# Substitutions at a nanobody interface with a fibronectin type-III domain

The target was a fibronectin type-III domain-containing protein from Aculeata, and the sequence used may represent a single domain of it.

Target sequence: MGGGGSVQMPTGKPIITSAHNTSATSIYLAWKAPSPDTIHGEFLGYRIGYKPRDKPHMEEKEVYIRNPAIDNHTIRNLQTYTQYLVSLQVFNPEGHGPATTISVMTDEGEVVPFNHPIPGIRPLT

The binding site spanned several β-strands and their adjoining loops. The binder was a nanobody (VHH) of 115 residues, numbered here sequentially and not by an antibody scheme.

Starting design: QLQLVESGGGLVQAGGSMRLSCAASRNVNFPEMGWHRQAPGKQRELVAKIFLEFTRYADSVKGRFTISRDNTKNTVYLQMNSLKVEDTAVYYCAADNGASGRFYWGQGTQVTVSS

In silico complex, binder last:
């Protein structure tokens, strides 16, 4: 029984079950945890990273959710009418697991009120 | 372009001490920063890292080396005490911005421990 061989980063990815804008400046995410067998240590929670897709040089902003029971989150204070790359991964004391990455677009601001839907969730990998 | 720049390497006598520094070229928050090393003819190995509030050391350096960081400057330090000839290697700074598969590496700094 090699439970102590858990000096290792997680190997599983969360599965994103919902991702969509909730306003011109916010995006909602919901997900399922990966299999417990892929955490390989104390399951501390999730990291969400995000940045505008059209600025690849920009470093991600990040949110740490230090509660593994949480399975959704709303990212706020985003730019309007902007496509965001959003990454989600679990973490333990050794580090992060692999990320699930998606694109989600915020709505236009108040000046041009039209719905600009993004067809489905599109994983980048 | 983001770069990691190491400093502080050089020649030191066995039993001596040396402090390495590594700074990011931009003020970017990294959840993980650390040090790896590669001796001639060997594979690169982890020496020490800080991830969030957690630290980890290679068994061969525990009790002799101490990693620390200054988050306001994205700078990580490695204090190396009681140096041994087998600590001779090129030491590389590494940082992870949290994106899957993306590590940043410095160009390395040589540490040579003479007997």
């Amino acid at each position: 029984m090699g439970g102590g061989g858990s000096v290792q980063m997680p190997t599983g990815k969360p599965i994103i079950t919902s991702a969509h804008n909730t306003s011109a400046t916010s995006i909602y995410l919901a997900w399922k945890a990966p299999s417990p067998d892929t955490i390989h240590g104390e399951f501390l929670g999730y990291r969400i990273g995000y940045k505008p897709r059209d600025k690849p040089h920009m470093e991600e902003k990040e949110v740490y959710i230090r509660n593994p029971a949480i399975d959704n989150h709303t990212i706020r204070n985003l730019q309007t009418y902007t496509q965001y790359l959003v990454s989600l991964q679990v973490f333990n004391p050794e580090g992060h697991g692999p990320a699930t990455t998606i694109s989600v677009m915020t709505d236009e601001g108040e000046v041009v009120p039209f719905n600009h839907p993004i067809p489905g969730i599109r994983p980048l990998t | 372009q983001l770069q990691l720049v190491e400093s502080g390497g050089g020649l030191v006598q066995a039993g001596g001490s040396m402090r390495l520094s590594c700074a990011a070229s931009r003020n970017v928050n990294f959840p993980e920063m650390g040090w790896h090393r590669q001796a001639p003819g060997k594979q690169r190995e982890l020496v020490a890292k800080i991830f969030l509030e957690f630290t980890r050391y290679a068994d061969s350096v525990k009790g002799r080396f101490t990693i620390s960081r200054d988050n306001t400057k994205n700078t990580v330090y490695l204090q190396m005490n009681s140096l041994k000839v087998e600590d001779t290697a090129v030491y590389y700074c590494a940082a992870d911005n949290g994106a899957s598969g993306r590590f940043y590496w410095g160009q390395g700094t040589q540490v040579t421990v003479s007997s």

In the starting model, the binder's CDR2 lay against target L44, Y64, R66 and the stretch from F91 to H96, while CDR1 and CDR3 reached target R47, E59 and H96. All structures and effects described here were computed, with each outcome decided by prediction and none by experiment. Each trial made substitutions in the best design so far, called the baseline.

## The surface around target H96

Trial 1 introduced P31Y+F54Y+G98S. According to the prediction, this variant bound far worse than the baseline. Binder P31 had rested on target H96, binder F54 had covered target L44 and P93, and the backbone of binder G98 had hydrogen-bonded to target R47. The variant could not be placed reliably, so its new contacts were unknown. Replacing proline and glycine can change a loop's shape, but no single substitution could be blamed.

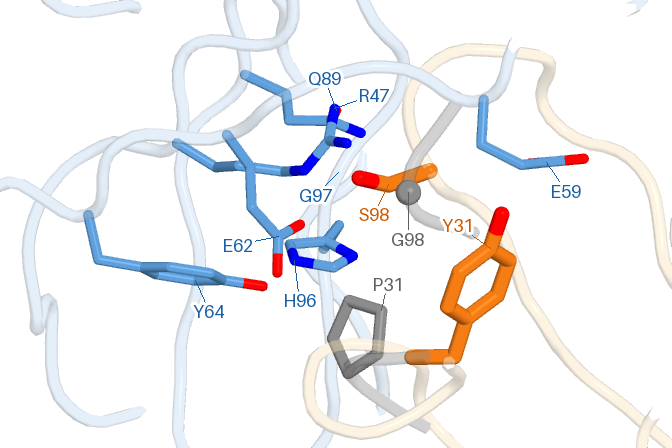
P31Y and G98S overlaid on the earlier pose, with old side chains in gray, new ones in orange and target residues, including R47, Y64 and H96, in blue. These views use one predicted model apiece and draw its polar contacts as dashes; the description keeps to bonds found in a majority of the models.

Trial 2 tested P31N+F51Y, and with this pair predicted binding weakened sharply. The ring of binder F51 had lain against target F91 and the loop from P93 to H96. Tyrosine keeps that ring but adds a hydroxyl, which is costly to bury without a hydrogen-bonding partner. That cost was one possible cause and the loss of proline another, with no dependable pose to distinguish them.

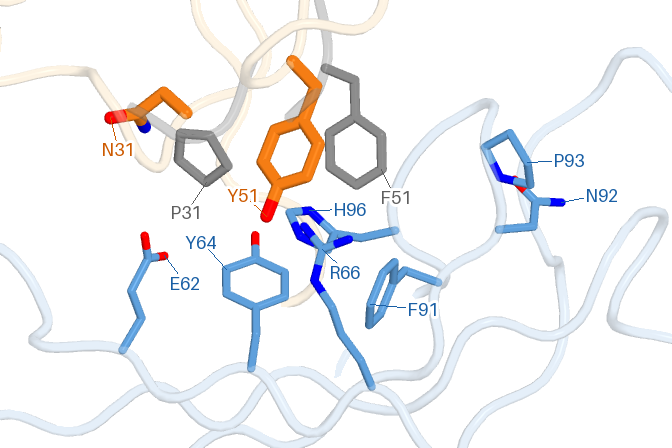
F51Y and P31N superimposed on the earlier pose, near target Y64, F91, P93 and H96.

In trial 3, the F51W+S100R variant, modelled with the target, appeared to be a much weaker binder. Binder S100 had made no lasting contact, so the change at F51 was the likelier cause. Tryptophan's larger ring system may not have fitted beside target F91 and P93, although the variant's placement was too uncertain to show this.

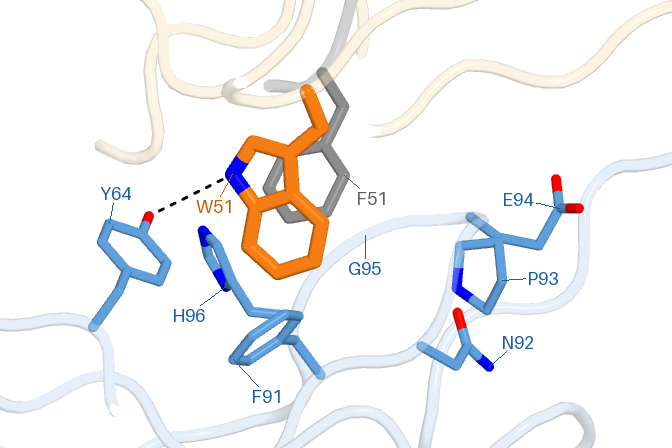
F51W beside target Y64 and the segment from F91 to H96.

## The charged patch at target R47 and E59

The binder with V28R+G98W, in trial 4, was a weaker predicted candidate than the baseline. Binder V28 had packed against target E59, whereas the arginine only grazed it despite their opposite charges. Binder W98 lay against target R47 and H96, but the backbone hydrogen bond to R47 was gone, as were the bonds from binder N97 and Y104 to target E59. The added packing apparently did not repay these losses.

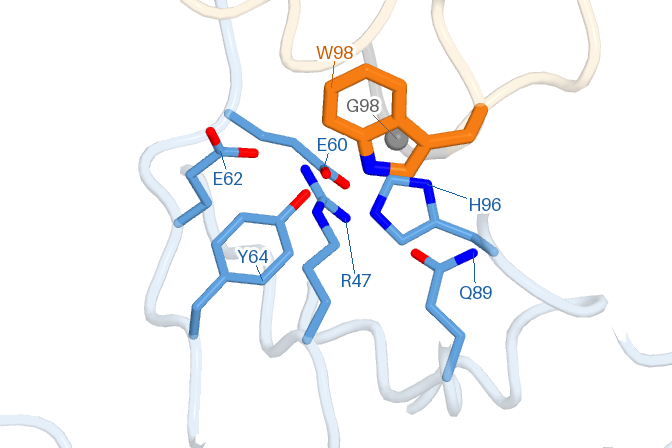
G98W among target R47, E62, Q89 and H96.

Trial 5 made V28I+E32D+D96G, and the prediction placed its binding above the baseline's. Binder I28 packed against target E59 as valine had. Binder positions 32 and 96 had no stable contact before or after, and binder P31 lost its packing against target H96, so the contacts did not explain the gain. An effect on loop shape or overall charge was possible. This variant became the baseline.

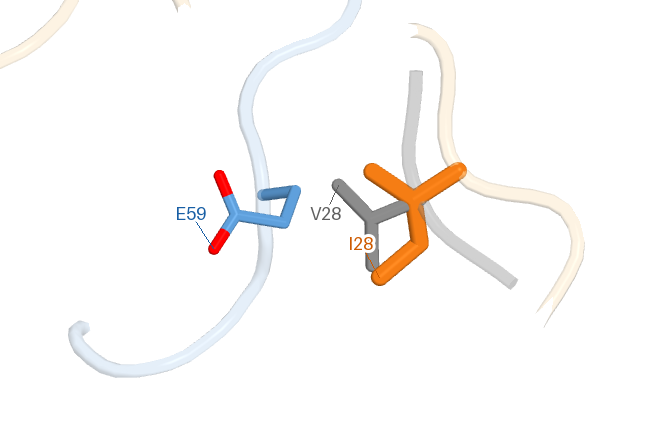
V28I next to target E59.

Trial 6 combined L52D+R56Y+G98R+Y104K. With these substitutions, expected binding fell steeply, and no reliable pose emerged. Binder L52 had packed against target Y64 and F91, an aromatic surface poorly suited to aspartate. Binder R56 had touched target V7 and formed a salt bridge with target E94, which tyrosine could not reproduce. In this baseline, the backbone of binder G98 bonded to target Q89, and an arginine there might have been repelled by target R47. Binder Y104 had only brushed target E59. Several of the changes could have contributed.

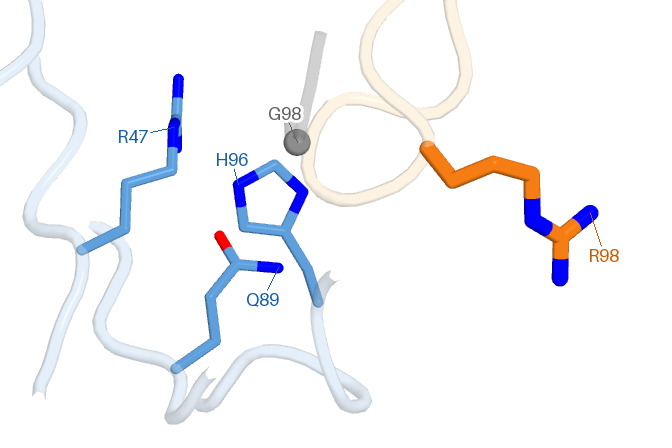
G98R placed on the earlier pose, with target R47, Q89 and H96.

## CDR1, CDR2 and the nonpolar surface around target P93

In trial 7, the modelled F30L+F54Y variant seemed a stronger binder than the baseline. Binder position 30 had no steady contact with either side chain, and binder Y54 preserved the packing against target L44 and P93. The new contacts lay elsewhere: binder R26 formed a salt bridge with target E59, and binder K49 packed against target E94. A small adjustment in how the loops sat may have tightened both regions. Both substitutions were carried forward.

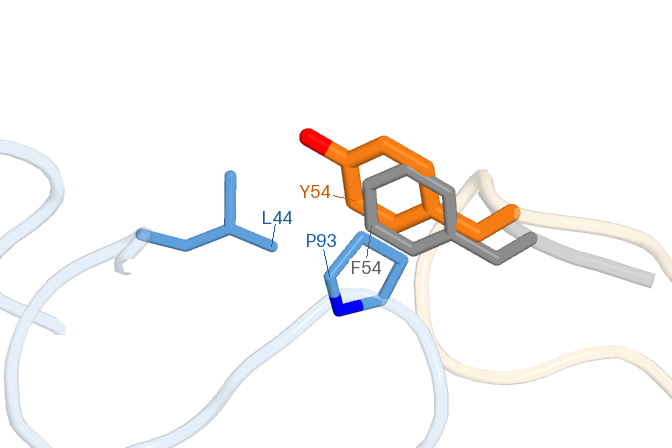
F54Y against target L44 and P93.

Trial 8 restored two starting residues through I28V+L30F, giving a predicted binder comparable to the baseline. Binder V28 still lay against target E59, and binder F30 made no persistent contact. This result suggested that the earlier gains owed more to F54Y and to the E32D+D96G pair, provided the two reversions had not simply cancelled each other. The baseline kept I28 and L30.

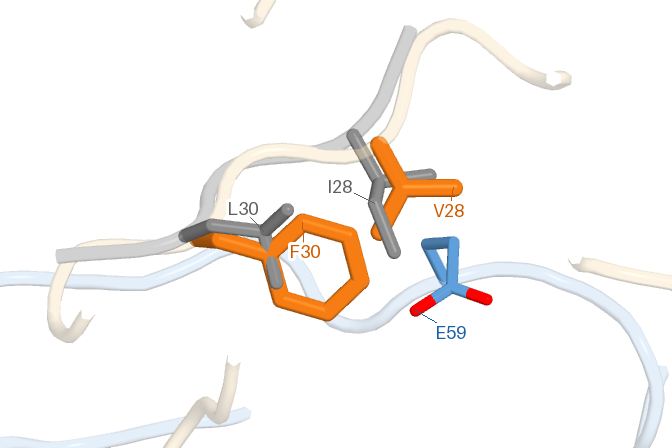
I28V and L30F, shown with target E59.

Trial 9 introduced F51S+Y54W+N97L, and by the prediction this variant bound far less well. Its position on the target was unresolved. Serine at binder position 51 could hardly have replaced the broad ring contact with target F91 and the adjoining loop, while tryptophan at 54 added bulk over target L44 and P93. Binder N97 had only skimmed target H96, making the CDR2 changes the likelier causes.

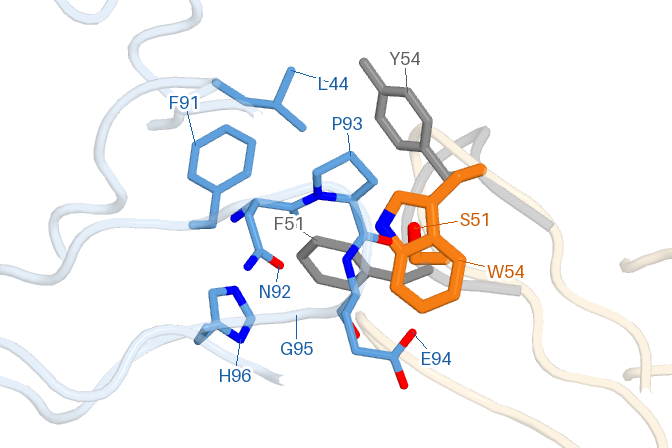
F51S and Y54W overlaid on the earlier pose, with target L44 and F91 to H96.

## CDR2 at target Y64, F91 and E94

With I28V+L52F, in trial 10, computed binding dropped markedly. Binder F52 retained leucine's contacts with target Y64 and F91 and also reached R66, but the pose shifted. Binder V28 lost its hold on target E59, binder N29 lost a hydrogen bond to target E62, and binder K49 lost its packing and salt bridge with target E94. New packing of binder P31 against target Y64 and binder Y104 against target E59 did not compensate. Because I28V had been tolerated in trial 8, L52F was the probable cause. A larger side chain can gain contact locally while displacing the rest of an interface.

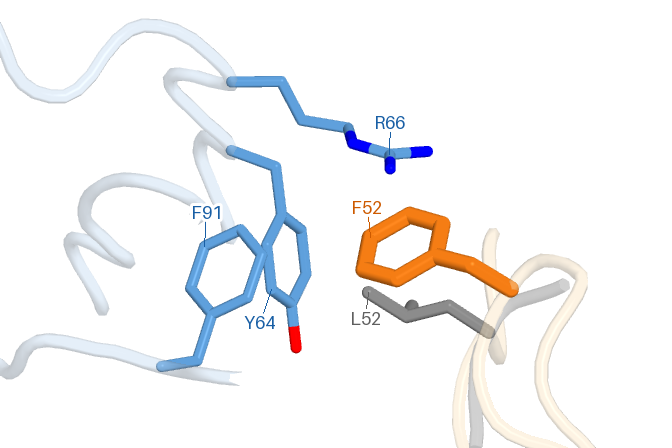
L52F beside target Y64, R66 and F91.

The D32E+K49D+L52W+Y54F variant of trial 11 looked far weaker when modelled with the target, and it found no convincing pose. Binder K49 had engaged target E94 through packing, a salt bridge and a hydrogen bond to its backbone. Aspartate would have set one negative charge against another, and tryptophan at binder position 52 may have repeated the crowding inferred in trial 10. The other substitutions restored starting residues, at binder position 32 on the fringe of target M9 and E94 and at position 54 over target L44 and P93.

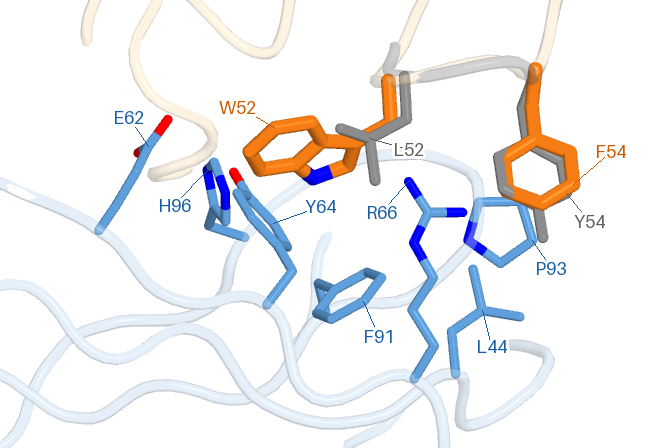
L52W and Y54F set on the earlier pose, near target L44, Y64, F91 and P93.

In trial 12, the binder with I28L+F51P+L52H+Y54H was a much poorer predicted candidate. The change at binder position 28, beside target E59, was conservative, but the others replaced the main nonpolar contacts of CDR2 together. Proline removed an aromatic ring and restricted the backbone, while the histidines offered more polar surfaces to target Y64, F91, L44 and P93. The absence of a trustworthy pose was consistent with losing this cluster.

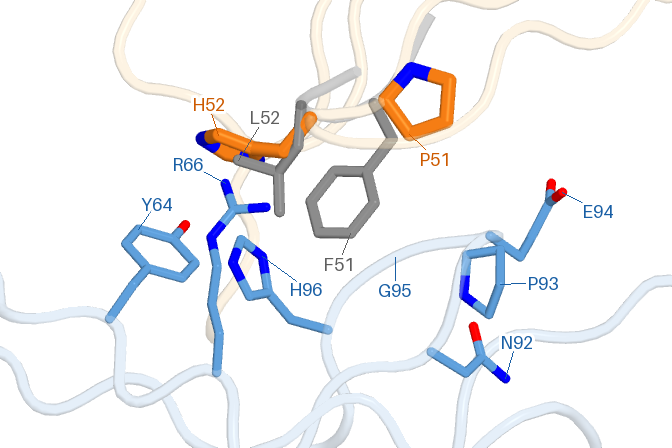
F51P and L52H superimposed on the earlier pose, with target Y64, R66 and N92 to H96.

Trial 13 tested D32R+F51T+L52F, which was predicted to bind far worse than the baseline. Binder D32 had made only glancing contact with target M9 and E94. Arginine might in principle have paired with that glutamate, but the model gave no firm placement to support this. Threonine probably covered too little of the surface that binder F51 had occupied, and L52F was already suspect.

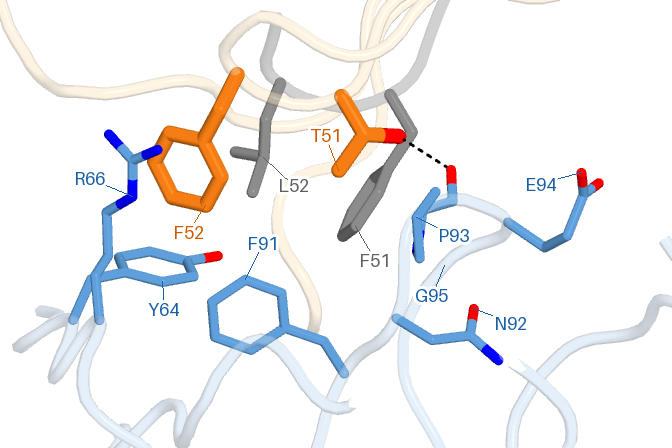
F51T and L52F near target Y64, R66, F91 and P93.

Trial 14 made F51M+Y54L, and predicted binding again declined greatly. Both replacements were hydrophobic, yet the binder no longer settled reliably over target L44, F91 and P93. Nonpolar character alone therefore seemed insufficient. Flat aromatic rings pack well against proline and exposed peptide backbone, and that shape probably mattered at one or both positions.

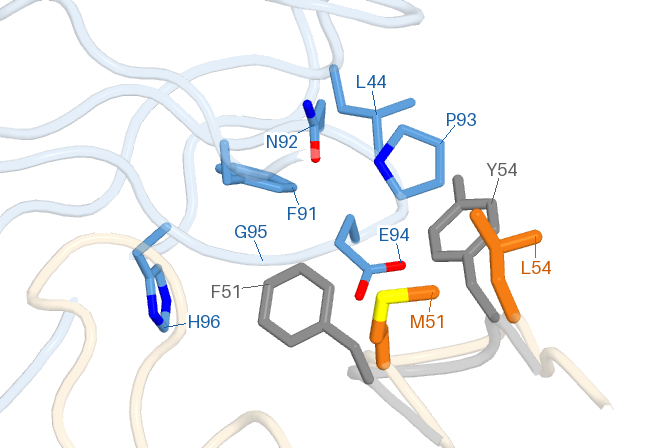
F51M and Y54L laid over the earlier pose, with target L44, F91, P93 and H96.

In trial 15, the modelled F51E+G98K variant appeared much weaker than the baseline and had no well-defined pose. Glutamate at binder position 51 would have brought a negative charge into a packed site adjoining target E94. Lysine added a long, charged side chain where binder G98 had approached target Q89 through its backbone. Either could have disrupted the interface.

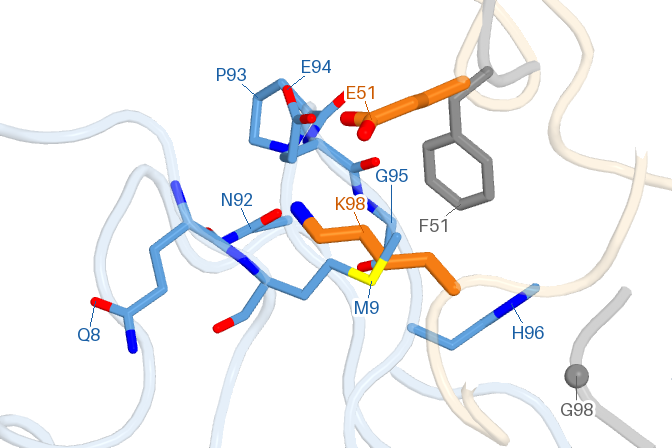
F51E and G98K overlaid on the earlier pose, with target Q8, M9 and N92 to H96.

The binder carrying P31M+F51Y+Y54R, in trial 16, was a far weaker candidate by prediction, and its contacts could not be assigned. Binder P31 had only lightly touched target Y64 and H96, while arginine at binder position 54 replaced the ring over target L44 and P93 with a charged chain. F51Y had now appeared in two large losses, although both also replaced binder P31, leaving the hydroxyl's own effect uncertain.

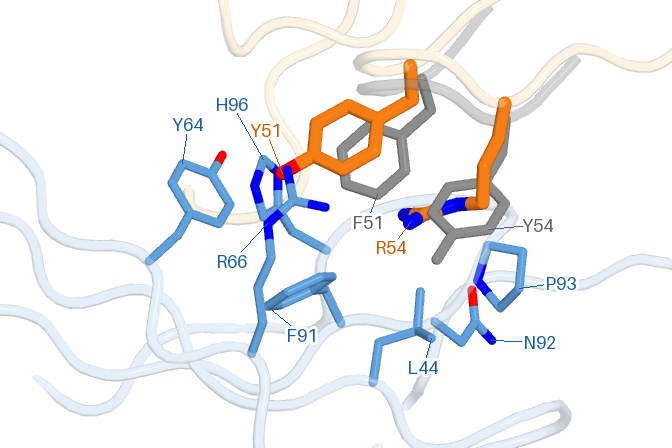
F51Y and Y54R placed on the earlier pose, near target L44, Y64, F91 and P93.

## Polar contacts at target E59, Q89 and E94

Trial 17 introduced R26N+G98H. According to the prediction, the variant bound less well than the baseline. The short, neutral asparagine gave up the salt bridge from binder R26 to target E59. Binder H98 packed against target M9 but lacked the backbone bond to target Q89, and binder K49 lost its packing against target E94. Binder N97 gained a hydrogen bond to target E62, and binder A99 settled against target R47 and H96, but these gains apparently counted for less than the losses.

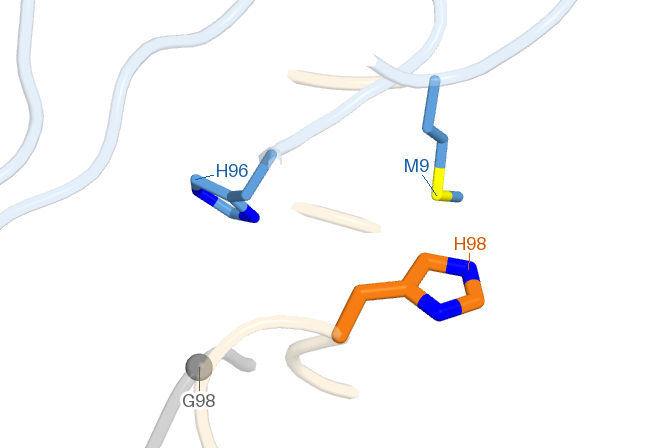
G98H with target M9 and H96, the earlier binder superimposed on the new pose.

With N29S+N97E+G98A+F103M, in trial 18, predicted binding improved. Binder S29 preserved the hydrogen bond to target E62. Binder A98 kept the backbone bond to target Q89 and added packing against target R47 and H96. Binder E97 and M103 made no steady contacts, where their predecessors had respectively grazed target H96 and packed against target M9. Alanine offered the most plausible explanation, since it added packing without sacrificing a backbone bond, as tryptophan and histidine had. Its effect was not isolated, however, and all four substitutions entered the baseline.

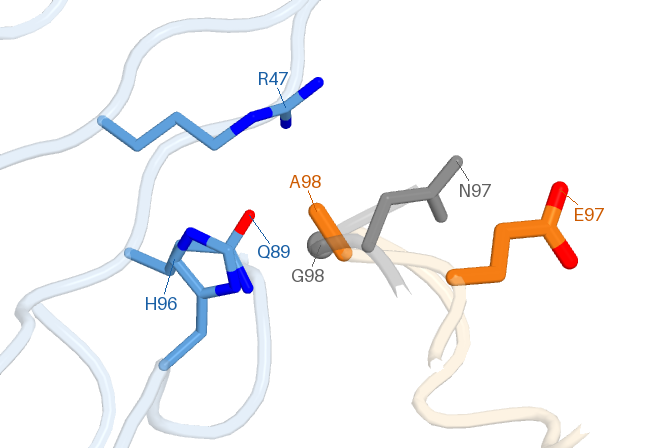
G98A and N97E near target R47, Q89 and H96.

In trial 19, the R26K+I28H+K49R variant, modelled in complex with the target, seemed a weaker binder. Binder K26 did not maintain the salt bridge to target E59, although binder H28 packed against that residue and hydrogen-bonded to it. Binder R49 kept the bond to the backbone of target E94 but lost the packing and salt bridge, and binder R56 no longer packed against target V7. Lysine and arginine share a charge but differ in reach and geometry, which probably mattered here. The baseline was retained.

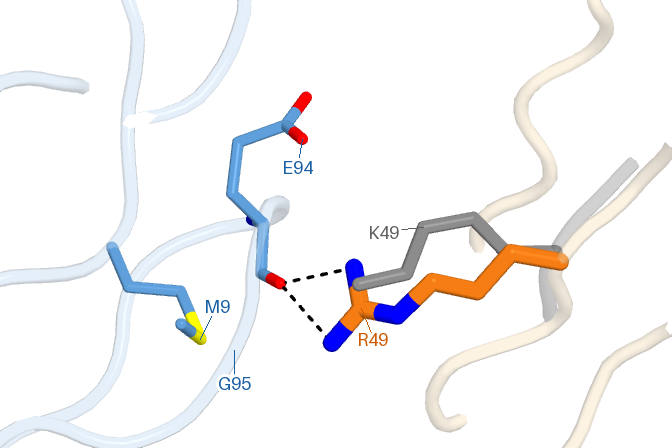
K49R beside target M9, E94 and G95.

## The complete interface

The best design came from trial 18 and was predicted to bind far better than the starting nanobody. It combined the substitutions of trials 5, 7 and 18: V28I+N29S+F30L+E32D+F54Y+D96G+N97E+G98A+F103M. Its interface was modelled with confidence.

Final design: QLQLVESGGGLVQAGGSMRLSCAASRNISLPDMGWHRQAPGKQRELVAKIFLEYTRYADSVKGRFTISRDNTKNTVYLQMNSLKVEDTAVYYCAAGEAASGRMYWGQGTQVTVSS

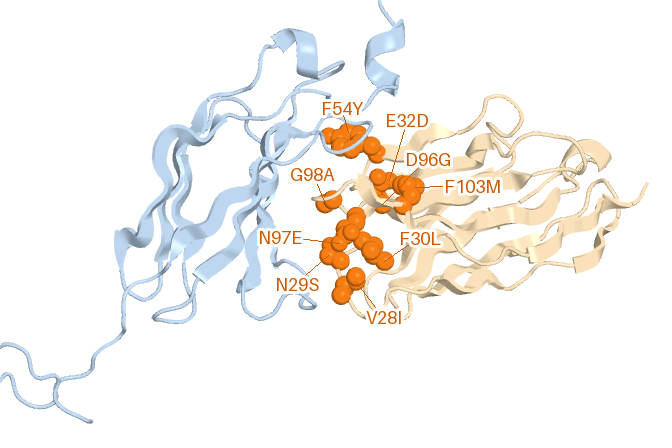
The whole final complex, with the target in pale blue, the binder in pale orange and side chains that differ from the start as orange spheres.

The predictions favored a closely fitted nonpolar core in the binder's CDR2: phenylalanine at 51 against target F91 and P93 to H96, leucine at 52 against target Y64 and F91, and an aromatic ring at 54, preferably tyrosine, over target L44 and P93. Every variant that replaced binder F51 or L52 fared far worse, although each also carried other substitutions.

Around this core, the favored design matched the target's charges. Binder K49 and R56 paired with target E94, binder R26 with target E59, and binder E53 with target R66. Isoleucine or valine at binder position 28 suited packing against target E59, and a small hydrogen-bonding residue at 29 suited target E62. Alanine at binder position 98 fitted against target R47 and H96 while its backbone reached target Q89.

The predictions argued against reshaping the core, adding bulk at binder position 52 or 98, and disturbing the salt bridges from binder R26 and K49, even with substitutions that preserved their charge.